# A nanobody against a barnacle mannose receptor-like protein

The target is macrophage mannose receptor 1-like from Amphibalanus amphitrite, possibly a single domain of it: MDARDFRETNKEIRHTSSLRAALSACPGGAGWVETAAGVCHLSLTQTFPPMTADDALVLCGDFEPAATLPEIYSYRDELTLEELSGGADSVWLGLWRFSNNTDFLWPSGDPVTYTNWAAGEPAFGDDECVLMEGADGGWKVASCADSSASVICYLRV

The starting nanobody is: QVQLAETGGGLVQPGGARTLSCAASESLSNILIMGWYRQAPGKPRELVAEITKGGTTTYGDSLKGRFTISRDNAANTVNLQMNNLAPEDTALYYCNAKKQTGFSLDDYWGQGTQVTVSS

Folding the sequences together gives this model.
Amino acid sequence: MDARDFRETNKEIRHTSSLRAALSACPGGAGWVETAAGVCHLSLTQTFPPMTADDALVLCGDFEPAATLPEIYSYRDELTLEELSGGADSVWLGLWRFSNNTDFLWPSGDPVTYTNWAAGEPAFGDDECVLMEGADGGWKVASCADSSASVICYLRV
Amino acid sequence: QVQLAETGGGLVQPGGARTLSCAASESLSNILIMGWYRQAPGKPRELVAEITKGGTTTYGDSLKGRFTISRDNAANTVNLQMNNLAPEDTALYYCNAKKQTGFSLDDYWGQGTQVTVSS
């Protein structure tokens, strides 16, 4: 839908999404939306069932080679992701640790400055991936290969 | 697959300064962590400094703030500025790169460059 037609529909959600998609630097054709300057999300929570983090990362790369899982740097970012989740029980984050219980990393390499760990998290153990639970349940470590959560893809342009 | 080339080693007097440089065979934007390690004869390899592509730095405990790591994305290099060098800093210095593949890090190492601190 081009910008000339947005007034005919008079639907705020569809209008906002269509207008932003038509004017953004985000990829077209799959439902990518610009959620902040230079940041795009693709919500797959209503399109695909929950899957492992390993599979989620592959799926996002199939849509865009540079796409990864979401990065969160503020409470506002967290609210954006909660809205995009559409009520999913949990969604994968891009946060992960490469050594047991010591260093968490975003795929971008930017500093981990904001967190919202659930009580008792991050749990000691072998789980290296991180999911965000819905209804402000916080972040939990989980197995990249064995746990399941819904998928939202993340892209910086 | 990432090839790393260290330069800047050599002889230096105690109290002197030296900059090591590490050139990578691919864009630093594809490398999550770049770093420097060192190994003196008969001792284990130890961390000197690391820098993420986002700019976060980590230093080895024994350096007492004398060393600074930086990224030069335009030159595709990672540099180690070493100040107030002492004989205990004599070692073979290695560049290291860590790439993320899936949810793992693959390590790549340079050949090393010798720094010798002597009067």

The site is built mostly from target loops, including Trp96, Phe98 and the stretch from Leu105 to Asp110, with Asp54 on a helix and Glu128 on a strand. The nanobody's CDR2 lies along Pro107 to Gly109, while CDR3 gathers around Trp96. Both chains are numbered sequentially, without an antibody numbering scheme, and every mutation is in the nanobody. All structures and binding outcomes here are computed rather than measured.

## 1. S29L and L32A

In CDR1, Ser29 has no lasting target contact, and Leu32 grazes the target's Leu105 to Gly109. The mutant ranks better and becomes the best design so far.

Leu29 brushes the target's Ala66 and Arg156, and Ala32 skims Pro107 to Gly109. The binder's Ile33 now rests on Gly109, and its Thr52 trades a hydrogen bond to that residue's backbone for one to Asp110. A smaller residue 32 may let the loops settle, although either mutation could be responsible.

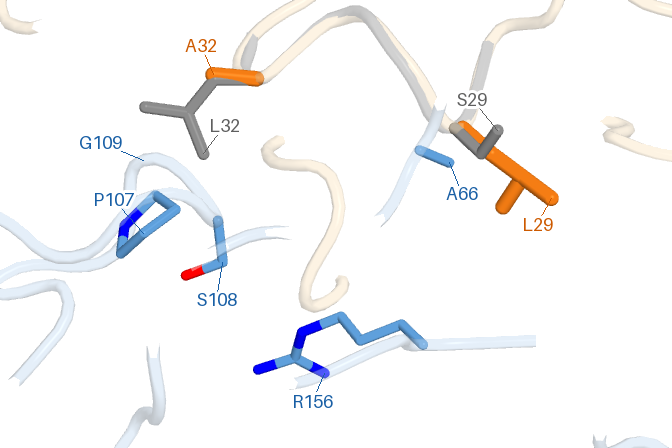
L32A and S29L near target Ala66, Pro107 to Gly109 and Arg156, with the old binder laid onto the new pose (old side chains gray, new orange, target residues blue). The close-ups each come from a single predicted structure, whose polar contacts are dashed; a bond that most other predictions lack is treated as absent in the text.

## 2. A32K and F103L

Ala32 lightly touches the target's Pro107 to Gly109, while Phe103 in CDR3 lies against its Ala53, Leu57, Trp96, Cys129 and Cys144. The pair is predicted to weaken binding greatly.

No reliable pose emerges. Lysine may crowd the target loop, or leucine may cover too little of the nonpolar patch.

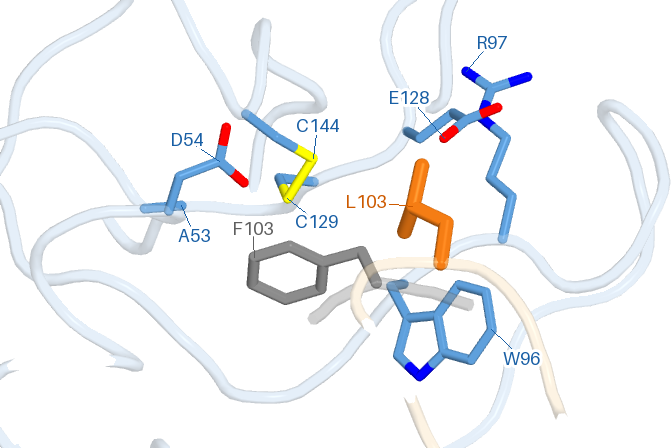
F103L laid onto the earlier pose, near target Asp54, Trp96 and Cys144.

## 3. Q100W and F103R

Gln100 touches and hydrogen-bonds to the target's Trp96, and Phe103 covers the adjoining nonpolar patch. This mutant ranks worse and is set aside.

Trp100 contacts the target's Trp96 and Pro107, and Arg103 forms salt bridges with Asp54 and Glu128. However, the hydrogen bond to Trp96 disappears, and the binder's Arg103 and Leu105 do not pack on that ring. The new charge pairs may not repay these losses.

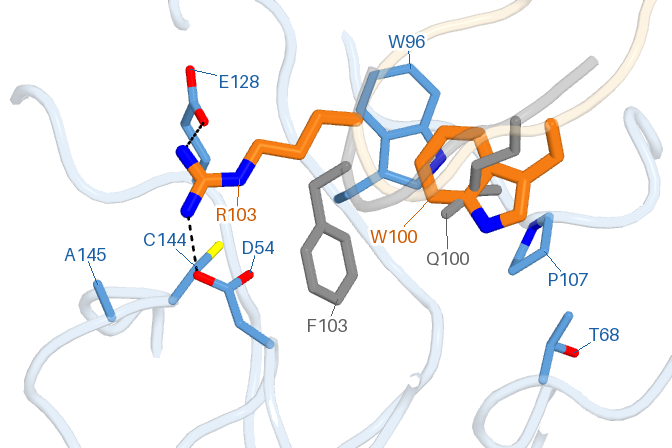
F103R and Q100W among target Asp54, Trp96, Pro107 and Glu128.

## 4. G54S and T101V

Gly54 in CDR2 only brushes the target's Ser108, Asp110 and Arg156, and Thr101 makes no persistent contact. Together the mutations are expected to enhance affinity, and both are carried forward.

Ser54 hydrogen-bonds to the target's Asp110, a natural pairing of hydroxyl and carboxylate. That is the likelier explanation, but Val101, still without a steady contact, could help by shaping CDR3.

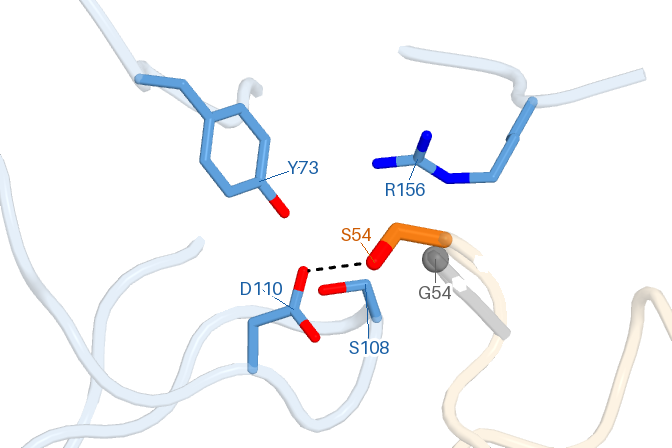
G54S beside target Ser108, Asp110 and Arg156.

## 5. A32Q and S54G

Ala32 skims the target's Pro107 to Gly109, and Ser54 bonds to its Asp110. The mutant ranks far worse than the best design so far.

Gln32 packs against the target's Pro107 and Ser108 and bonds to the Pro107 backbone. Gly54 gives up the Asp110 bond, and the binder's Lys53 leaves Arg156. Added contact in CDR1 apparently cannot offset a looser CDR2, and may itself disturb the fit.

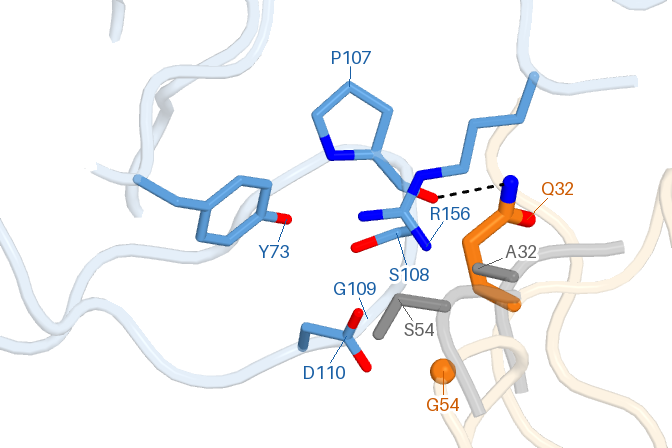
A32Q and S54G along target Pro107 to Asp110 and Arg156.

## 6. T52I and T56L

Both threonines hydrogen-bond to the target's Asp110, and Thr52 also presses against it and Gly109. A large drop in affinity is expected.

The complex cannot be modelled with confidence. Nonpolar replacements would plausibly shield the carboxylate from water while removing two of its partners.

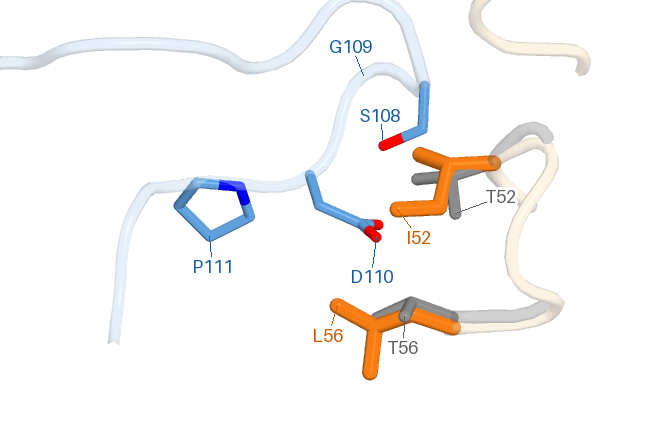
T52I and T56L laid onto the earlier pose, around target Gly109 and Asp110.

## 7. A32V and I33L

Ala32 grazes the target's Pro107 to Gly109, and Ile33 sits on Gly109. These conservative changes are predicted to weaken binding sharply.

Val32 reaches the target's Leu105, but Leu33 scarcely meets Gly109. The binder's Asn30 and Lys53 lose Ala66 and Arg156, respectively. Since glycine leaves the target backbone exposed, the fit here may depend closely on side-chain shape.

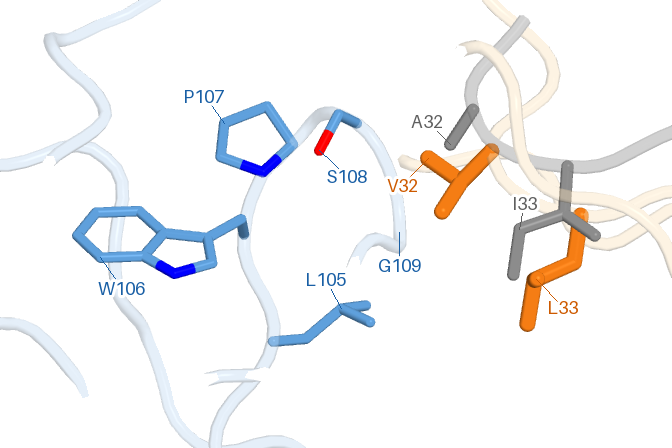
A32V and I33L against target Leu105 to Gly109.

## 8. L29K and I33Y

Leu29 has glancing contact with the target's Ala66 and Arg156, while Ile33 rests on Gly109. The result ranks much worse.

There is no dependable pose to inspect. Tyrosine may be too large, and lysine could be repelled by the target's Arg156.

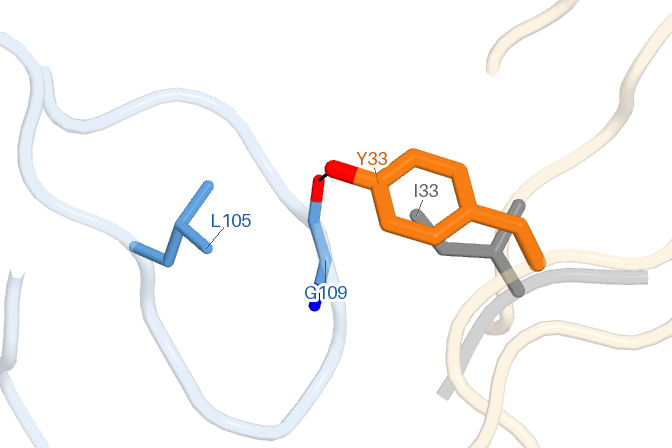
I33Y near target Leu105 and Gly109.

## 9. A32N and S104W

Ala32 lies lightly on the target's Pro107 to Gly109, and Ser104 just reaches Trp96. Enlarging both is expected to reduce affinity substantially.

The pose becomes uncertain. A light contact need not imply spare room, and either side chain might crowd the interface.

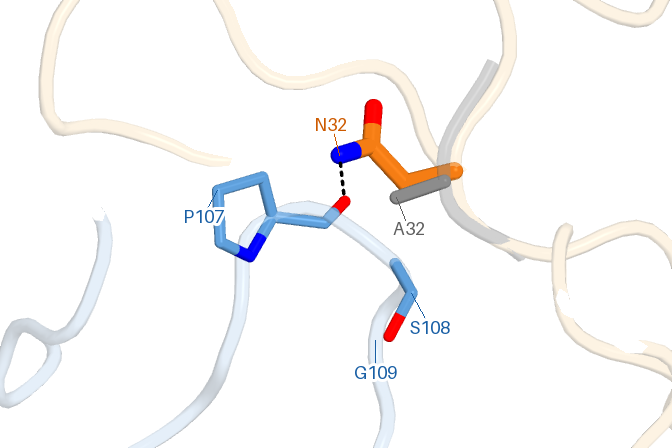
A32N beside target Pro107 to Gly109.

## 10. F103Y and L105Y

Phe103 now contacts the target's Ala53, Leu57, Leu69, Trp96, Cys129 and Cys144. The binder's Leu105 touches the target's Trp96 and Leu105. With two tyrosines, the design ranks far worse.

Tyr105 keeps both contacts, but Tyr103 loses the alanine and both leucines, and the binder's Gln100 no longer bonds to Trp96. The hydroxyl of Tyr103 may keep its ring from seating fully.

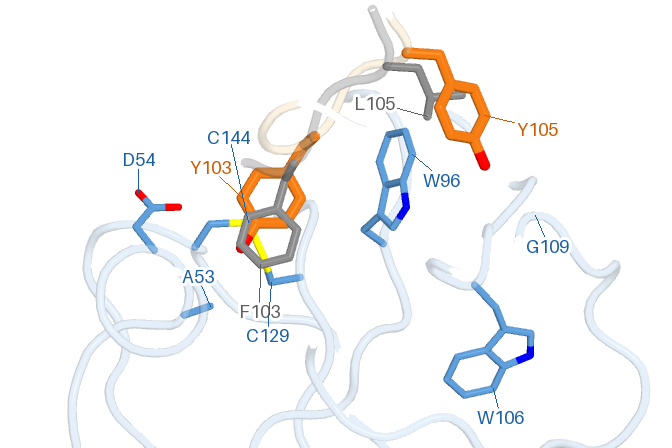
F103Y and L105Y near target Ala53, Trp96, Trp106 and Cys144.

## 11. A32D and I33V

Ala32 brushes the target's Pro107 to Gly109, and Ile33 covers Gly109. The mutations are predicted to weaken binding severely.

No trustworthy pose is found. Aspartate could bring negative charge near the target's backbone carbonyls, while valine may fall short of Gly109.

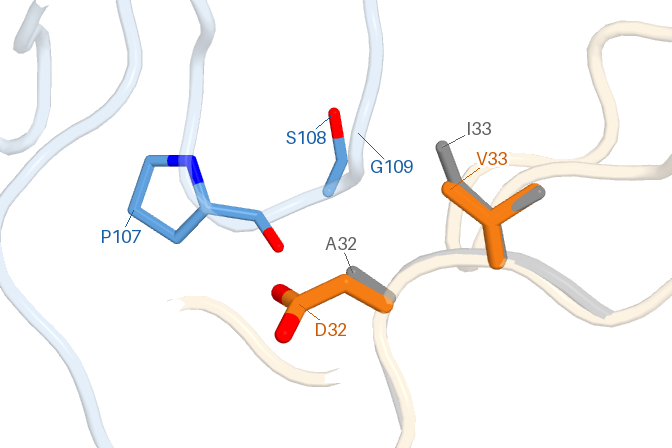
I33V and A32D laid onto the earlier pose, by target Pro107 to Gly109.

## 12. N30F and F103V

Asn30 touches the target's Ala66, and Phe103 spans the patch beside Trp96. This combination ranks worse.

Phe30 adds contact with the target's Pro65, but Val103 reaches only Trp96 and Glu128. The extra packing in CDR1 probably cannot make up for the surface left uncovered.

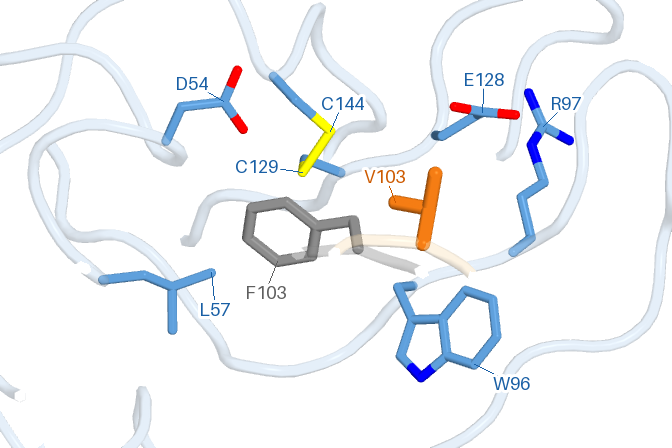
F103V near target Leu57, Trp96 and Glu128.

## 13. F103P and L105F

The binder's Phe103 fills the nonpolar patch, and its Leu105 meets the target's Trp96 and Leu105. Affinity is expected to fall steeply.

Without a credible pose, the cause is open. Proline removes the ring and constrains the CDR3 backbone, and Phe105 adds bulk.

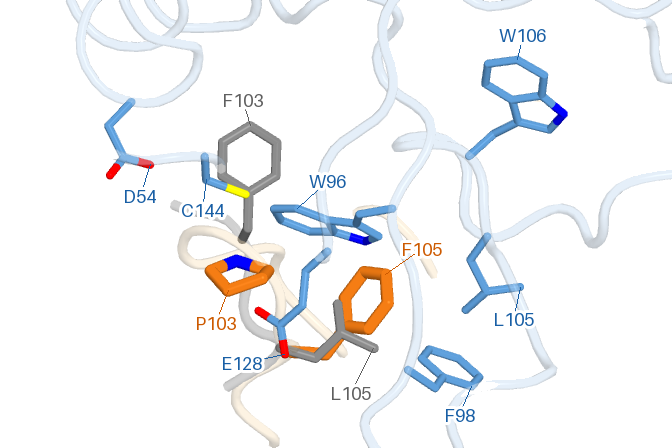
F103P and L105F around target Trp96, Phe98 and Leu105.

## 14. T52I and Q100D

Thr52 hydrogen-bonds to the target's Asp110, and Gln100 to its Trp96. The mutant ranks far worse.

Again the binder cannot be placed reliably. Isoleucine cannot donate a side-chain hydrogen bond, and the shorter, charged aspartate may suit the target's indole poorly.

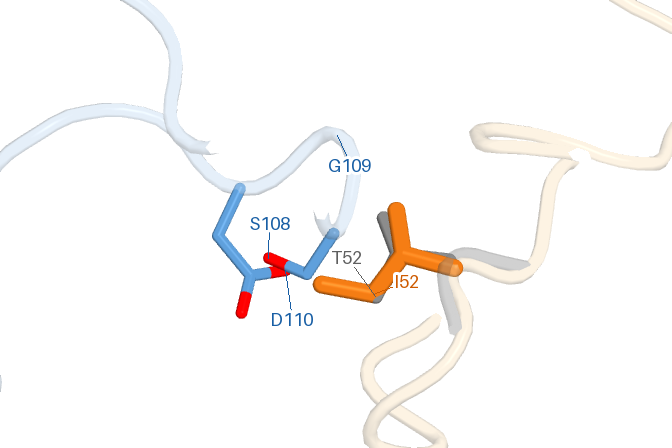
T52I laid onto the earlier pose, near target Ser108 to Asp110.

## 15. Q100W and F103R

The mutations of mutant 3 return, now alongside Ser54 and Val101. Gln100 bonds to the target's Trp96, and Phe103 occupies the nonpolar patch. The pair is predicted to strengthen binding, and this becomes the best design so far.

Trp100 packs against the target's Trp96, Phe98 and Pro107 and bonds to the Pro107 backbone. Arg103 again pairs with Asp54 and Glu128, but now also lies against Trp96 and bonds to it through its own backbone. The binder's Leu29 gains Val157 and its Leu105 gains Phe98, while Asn30 leaves Ala66. Ser54, Val101 or both may position CDR3 so that the salt bridges coexist with aromatic packing.

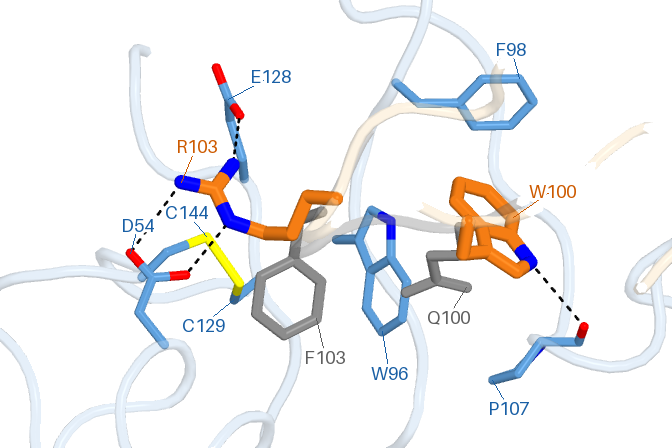
F103R and Q100W with target Asp54, Trp96, Phe98, Pro107 and Glu128.

## 16. L29I and T56Q

Leu29 rests on the target's Val157, and Thr56 bonds to Asp110. The mutant ranks about the same, and neither change is kept.

Ile29 shifts to the target's Ala66, while Gln56 preserves the Asp110 bond and packs against it. Each replacement seems to do its predecessor's job.

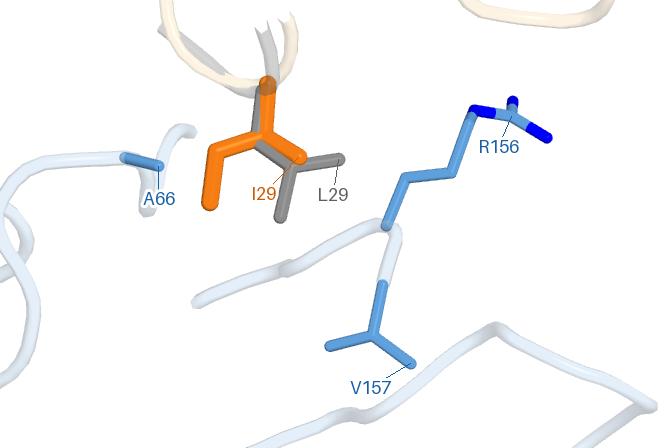
L29I near target Ala66, Arg156 and Val157.

## 17. T52D and R103L

Thr52 bonds to the target's Asp110, and Arg103 bridges its Asp54 and Glu128. These mutations are expected to reduce affinity drastically.

No convincing pose remains. Asp52 would face a like charge, and leucine can form neither salt bridge.

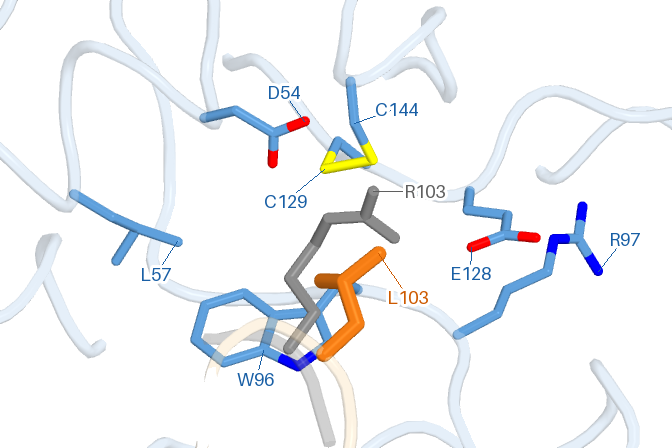
R103L laid onto the earlier pose, near target Asp54, Trp96 and Glu128.

## 18. I33W and W100Y

Ile33 sits on the target's Gly109. Trp100 touches its Trp96, Phe98 and Pro107 and bonds to the Pro107 backbone. The mutant ranks far worse.

Trp33 spreads onto the target's Ser108, but Tyr100 loses both Phe98 and the backbone bond. The indole's breadth and NH group may be hard to replace, though bulk at position 33 could also contribute.

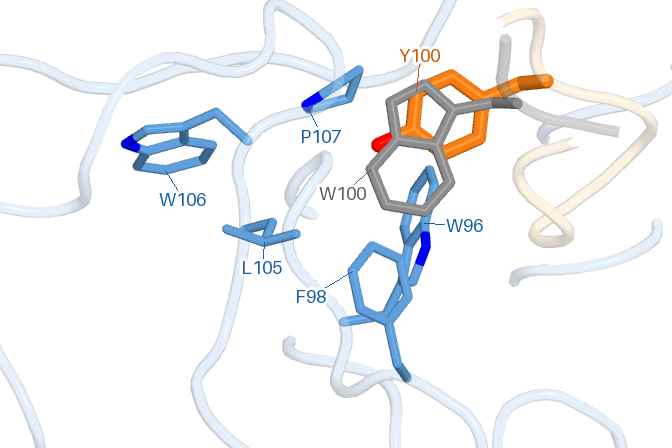
W100Y among target Trp96, Phe98 and Pro107.

## What the target wants

The best design overall is mutant 15, which carries S29L, L32A, G54S, Q100W, T101V and F103R. It ranks far better than the start, and its interface is confidently predicted.

Its sequence is: QVQLAETGGGLVQPGGARTLSCAASESLLNIAIMGWYRQAPGKPRELVAEITKSGTTTYGDSLKGRFTISRDNAANTVNLQMNNLAPEDTALYYCNAKKWVGRSLDDYWGQGTQVTVSS

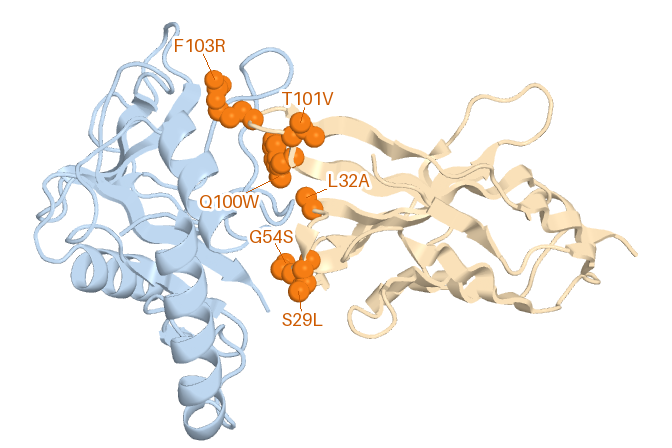
The final complex, with the target pale blue, the binder pale orange and side chains that differ from the start as orange spheres.

The predictions favor hydrogen-bond donors around the target's Asp110, supplied by Thr52, Ser54 and threonine or glutamine at 56. Beside them, the binder's Lys53 holds Ser108 backbone to backbone. In CDR3 they favor Trp100 against the target's Trp96, Phe98 and Pro107, with Leu105 also on Phe98 and Arg103 between the target's Asp54 and Glu128. The Trp100 and Arg103 pair is preferred to Gln100 and Phe103 only with Ser54 and Val101 present.

In CDR1, the modelled fit favors a small Ala32, Ile33 on the target's Gly109, and leucine or isoleucine at 29. The choices to avoid appear to be larger residues at 32, reshaping 33, nonpolar or acidic residues at 52, and leucine, valine, proline or tyrosine at 103. Because every mutant carries two mutations, these single-position preferences remain inferences.